Side-chain swaps in a minibinder against a Sphingomonas TonB domain

The target is a TonB C-terminal domain-containing protein from Sphingomonas.

Target sequence: MIALLLAPLAAAGMTAPAPPSTSVGLHQWRQLAGKRLRADKVVEDSRCPMNARCVWAGRTTVKVTLRDGARSRTANVTLGEAIPFAGGRLALVSVSPERMAGAQPRRPAPYRFTFQFRRD

Starting binder: GMSEEELKERLKELAEEQKKEGFPVGLIFLIPPNLSKKQRREARRAFRKQARWIKRYLREKYGVSTSKVEVFIERLEEANQ

Every structure and binding outcome here comes from computation, not measurement.

1. Binding under Phe23Arg + Phe29Leu is predicted to be severely impaired. In the parent sequence, the loop residue Phe23 lies against target Asn51, Ala52 and Arg53, while Phe29, on the first strand, meets target Trp56. The variant cannot be placed reliably, so losing either ring could be responsible.

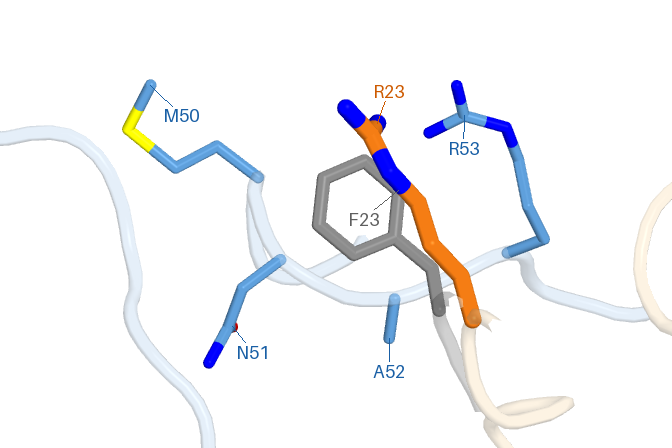
Phe23Arg beside target Asn51, Ala52 and Arg53, with the old side chain gray, the new one orange and target residues blue. The close-ups each come from a single predicted structure, whose polar contacts are dashed; the description keeps to bonds found in a majority of the models.

2. Bottom line on Leu11Val + Val25Thr: much poorer predicted binding, with no dependable pose. Leu11, in the first helix, and Val25, on the first strand, only graze target Val55, with Val25 also near target Arg53. Such light contacts do not explain the loss; these residues may support the binder's own fold.

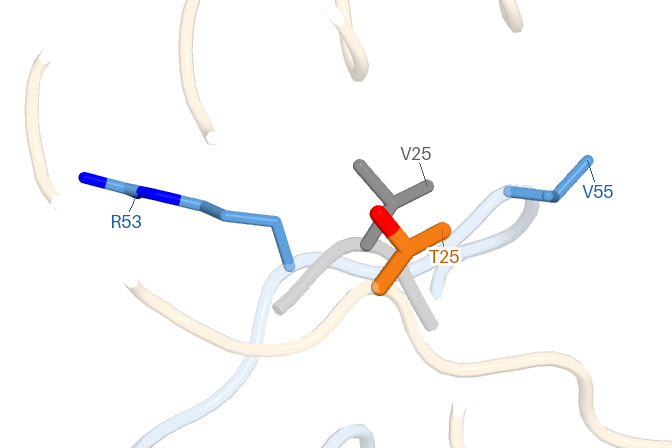
Val25Thr with target Arg53 and Val55.

3. For Phe23Gln + Gly26Pro, the computed result is a large loss relative to the parent sequence, and no trustworthy pose emerges. Gly26 forms backbone hydrogen bonds with target Arg53 and Val55. Proline lacks an amide hydrogen and probably disrupts that pairing, though the Phe23 ring disappears too.

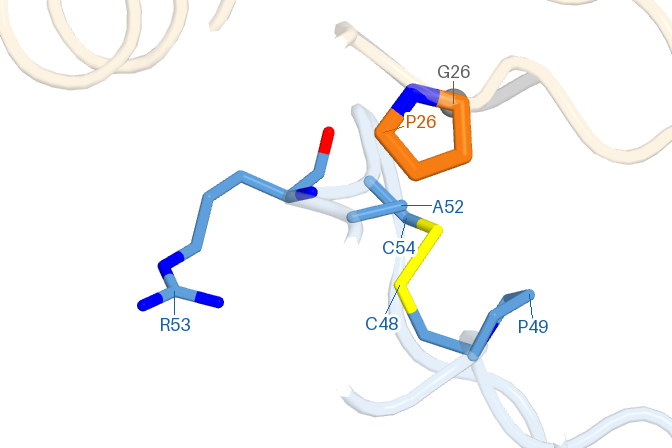
Gly26Pro near target Ala52, Arg53 and Cys54, with the variant laid onto the earlier pose.

4. Think of Gly26Met + Leu27Ala + Phe72Glu + Glu77Pro as a predicted upgrade to binding. Met26 keeps the backbone bonds and adds a flexible, nonpolar side chain against target Pro49, Ala52 and Cys54. Ala27 still reaches target Val55. On the second strand, Glu72 trades contact with target Pro49 and Ala101 for a salt bridge to target Arg99, and the loop residue Pro77 settles against target Val43. Any of these could contribute, and all four carry forward.

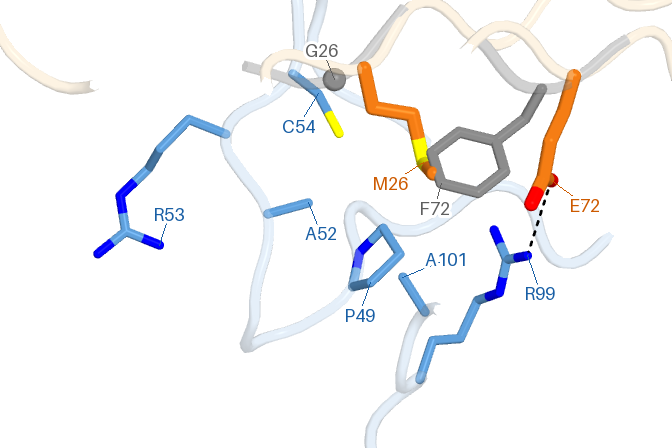
Gly26Met + Phe72Glu with target Pro49, Ala52, Cys54 and Arg99.

5. If Ala27Gly + Phe29His is engineered into this binder, the target is expected to find it a far looser partner. Gly27 only skims target Val55 and Trp56, and glycine tends to destabilize strands. His29 still meets target Trp56, but with a more polar ring. Binder Ile54 picks up that tryptophan, while Glu72 loses its salt bridge.

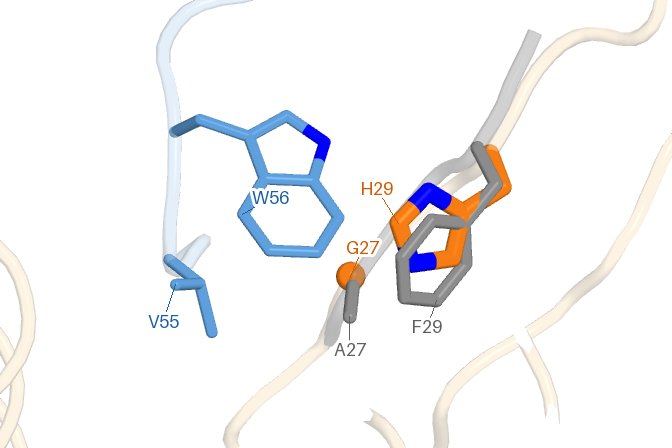
Ala27Gly + Phe29His with target Val55 and Trp56.

6. The modelled grip of the Phe23Leu + Leu30Phe variant loosens. Leu23 retains target Asn51 but loses Ala52 and Arg53, suggesting that leucine cannot cover this loop as a flat ring does. On the first strand, Phe30 meets target Ser46 just as leucine does, so its extra bulk finds no new partner.

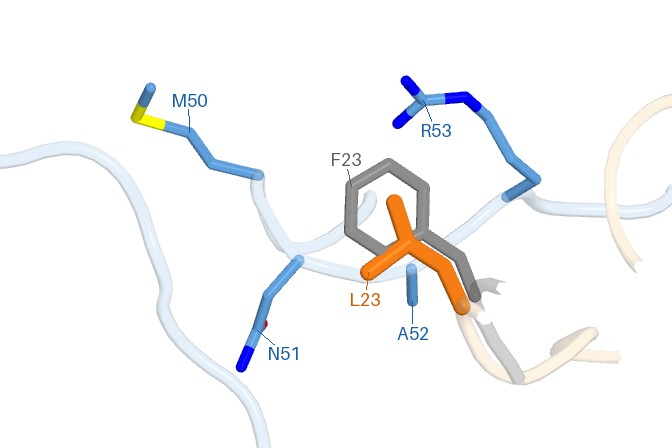
Phe23Leu with target Asn51, Ala52 and Arg53.

7. Predicted binding under Phe47Lys + Glu74Ser is improved. Binder position 47, in the second helix, has no lasting target contact either way. On the second strand, Ser74 gives up a salt bridge to target Arg99 and merely brushes target Glu44 and Ser46. The contacts offer no clear explanation, though removing a negative charge near target Glu44 and Asp45 might help. Both swaps join the parent sequence.

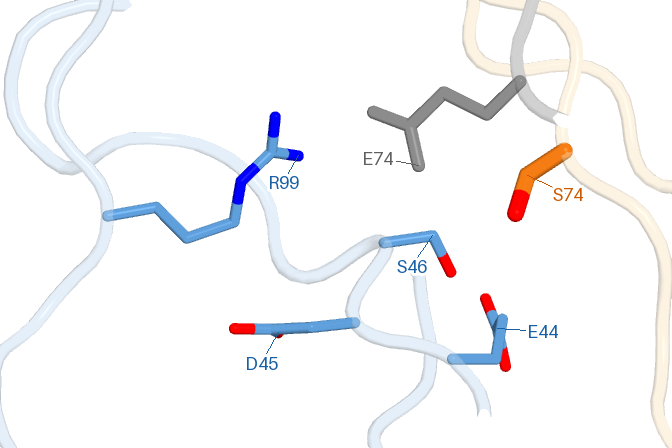
Glu74Ser with target Glu44, Ser46 and Arg99.

8. Bottom line on Phe23Arg + Glu72Phe: poorer computed binding. Arg23 keeps only target Asn51 and puts a positive charge beside target Arg53. Phe72 touches target Ser46 but forfeits the bridge to Arg99. Both swaps look electrostatically unfavorable, even though binder Glu17 now pairs with target Arg53.

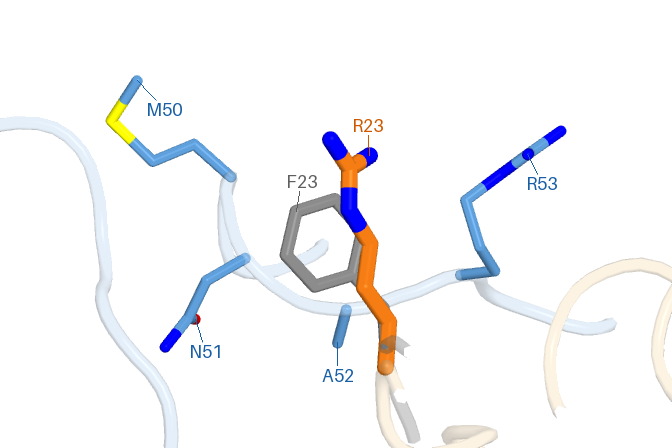
Phe23Arg with target Asn51, Ala52 and Arg53.

9. For Leu11Asp + Leu30Ser, the predicted result is a heavy loss, with the binder's position uncertain. In the current parent sequence, Leu30 rests against target Arg59 and Leu11 lies at the edge of target Val55. Making both polar could cost interface packing, fold stability or both.

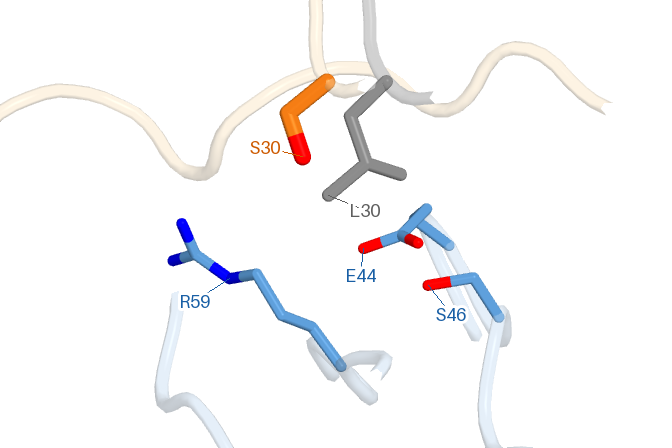
Leu30Ser near target Glu44, Ser46 and Arg59, with the variant laid onto the earlier pose.

10. Think of Phe23Asp + Leu76Met as a downgrade to predicted binding. Asp23 keeps target Asn51 and forms a salt bridge with Arg53, but loses the ring's packing against Ala52 and Arg53. Loop position 76 slips from firm to marginal contact with target Arg59. Complementary charge is apparently not enough to offset these losses.

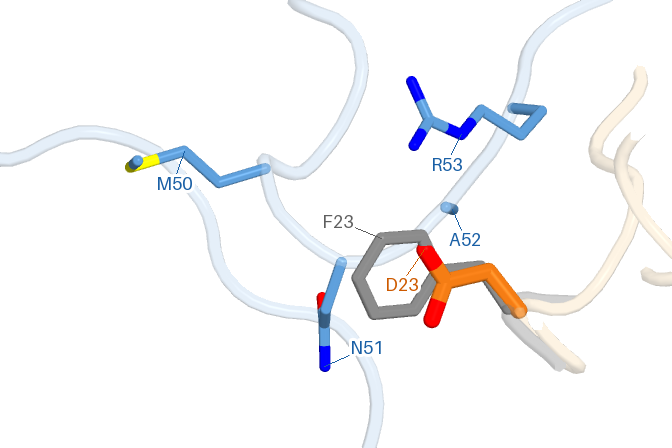
Phe23Asp with target Asn51, Ala52 and Arg53.

11. With Ala27Met + Phe29Ile built in, the target is expected to find the binder a looser partner. Met27 reaches target Val55 and Trp56, and binder Ile29, Gln50 and Ile54 also meet Trp56. However, Arg10 in the first helix loses its hydrogen bond to the target's Val55 backbone, and binder Glu78 loses one to target Asn76. The added packing may come at the expense of alignment.

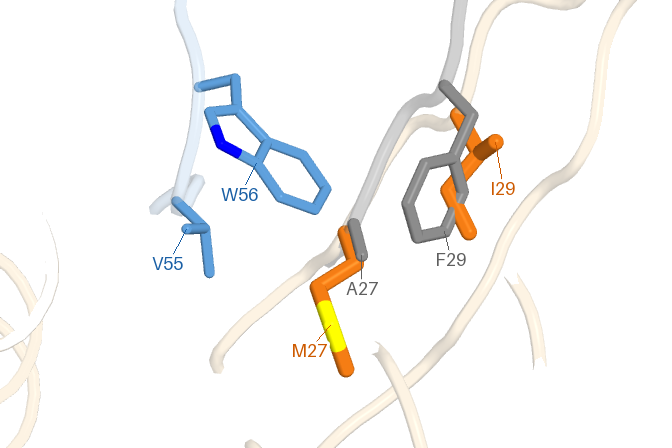
Ala27Met + Phe29Ile with target Val55 and Trp56.

12. The predicted grip of the Val25Trp + Leu76Trp variant loosens sharply, leaving no credible pose. Tryptophan is far larger than Val25, which sits beside the backbone pairing with target Arg53 and Val55, or Leu76, which leans on target Arg59. Crowding at either site is plausible.

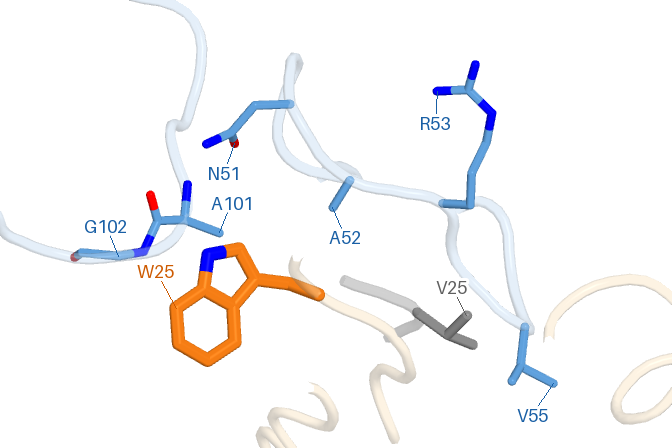
Val25Trp with target Ala52, Arg53 and Val55.

13. Binding under Ser74Gln + Arg75Tyr is computed to be improved. The longer, neutral Gln74 hydrogen-bonds to the backbone of target Asp45 and lies against Ser46. Its strand neighbor Tyr75 has no persistent target contact. Nearby, binder Leu76 shifts from target Arg59 to Glu44, and Met26 regains target Cys54. Glutamine's reach is the likelier explanation, although it is not tested alone. Both swaps carry forward.

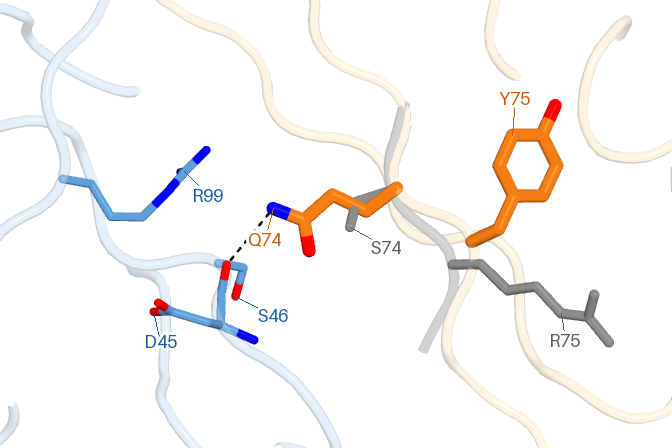
Ser74Gln + Arg75Tyr with target Asp45, Ser46 and Arg99, with the old binder laid onto the new pose.

14. Bottom line on Leu11Ser + Glu17Gly + Ile28Val + Glu72Lys: much poorer predicted binding, without a reliable pose. Lys72 reverses the charge that pairs with target Arg99, and Val28 shortens a strand side chain touching target Ser46. Ser11 and Gly17 may weaken the first helix. The effects cannot be separated.

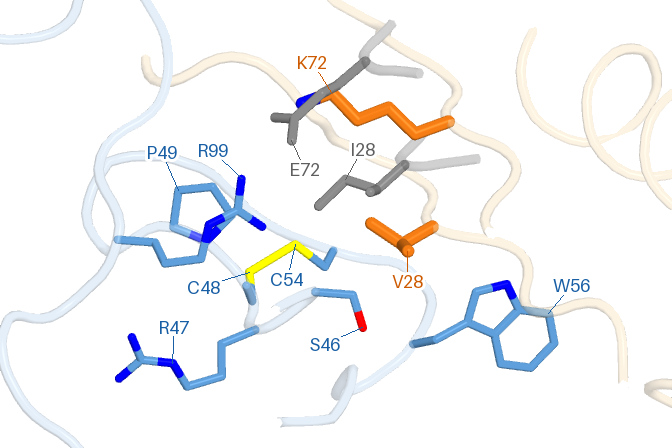
Ile28Val + Glu72Lys with target Ser46 and Arg99.

15. For Met26Phe + Glu42Arg + Leu76Met + Ala79Val, the modelled result is a loss relative to the parent sequence. Phe26 keeps methionine's contacts and adds target Ala101, so the contacts there show no defect. Met76 loosens against target Glu44, Val79 drops faint loop contacts with target Lys41 and Lys63, and the helical Arg42 stays off the interface. The cost may lie in the binder's tail.

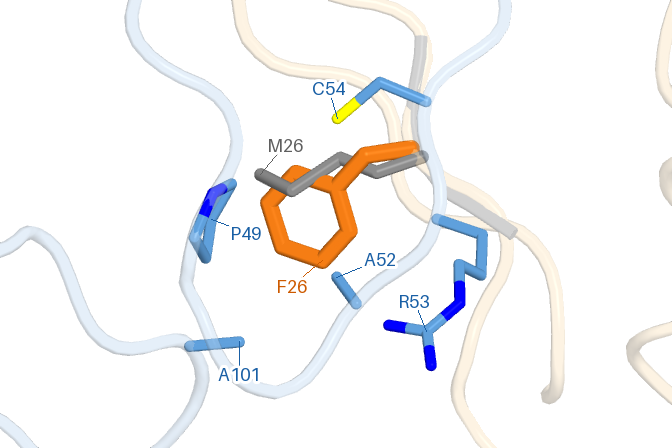
Met26Phe with target Pro49, Ala52, Cys54 and Ala101.

16. Think of Leu14Asn + Leu30His as a major predicted downgrade. Leu14, in the first helix, covers target Arg53, Cys54 and Val55, whereas Asn14 offers only a hydrogen bond to the Cys54 backbone. His30 replaces packing against target Glu44 with hydrogen bonds to Glu44 and Ser46. Polar bonds, which must compete with water, seem a poor exchange for this nonpolar cover.

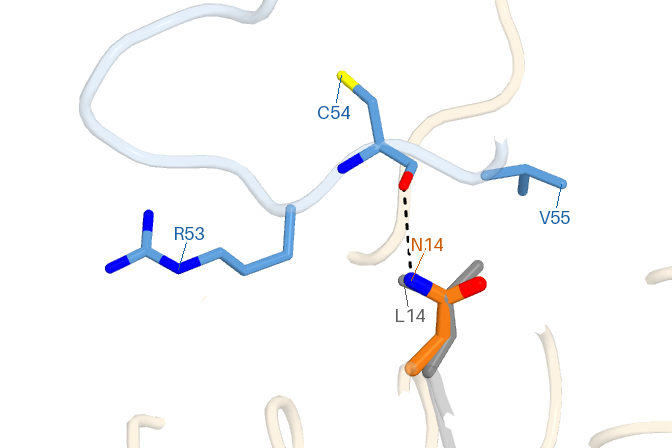
Leu14Asn with target Arg53, Cys54 and Val55.

The best design comes from step 13 and carries Gly26Met + Leu27Ala + Phe47Lys + Phe72Glu + Glu74Gln + Arg75Tyr + Glu77Pro. Its predicted binding is far better than the starting binder's, and its interface is modelled with confidence.

Final binder: GMSEEELKERLKELAEEQKKEGFPVMAIFLIPPNLSKKQRREARRAKRKQARWIKRYLREKYGVSTSKVEVEIQYLPEANQ

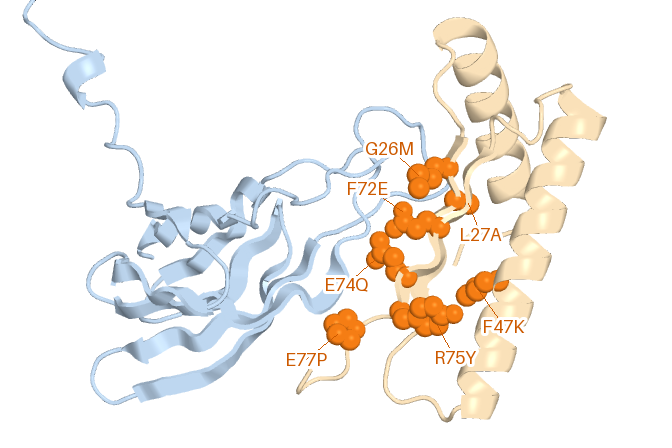
The final complex, with the target pale blue, the binder pale orange and side chains that differ from the start as orange spheres.

The predictions favor a binder that grips the target's Ala52 to Trp56 loop through its backbone and covers it with nonpolar side chains. Binder Pro24 and Met26 supply the backbone pairing, Arg10 hydrogen-bonds to the target's Cys54 and Val55 backbone, and Glu21 pairs with target Arg53. The favored cover comes from Leu14, aromatic rings at 23 and 29, methionine at 26 and a small alanine at 27.

Alongside, the models prefer an acid at binder position 72 for target Arg99 and a neutral glutamine at 74 for the target's Asp45 backbone. Binder Ile28, Leu30, Leu76 and Pro77 pack along target Lys41 to Ser46, and Glu78 bonds to that lysine's backbone.

They disfavor replacing binder Phe23 or Phe29, putting proline or glycine into the first strand, making Leu14 or Leu30 polar, and disturbing Leu11, Val25 or Leu76. Because every swap comes in company, these preferences remain inferences.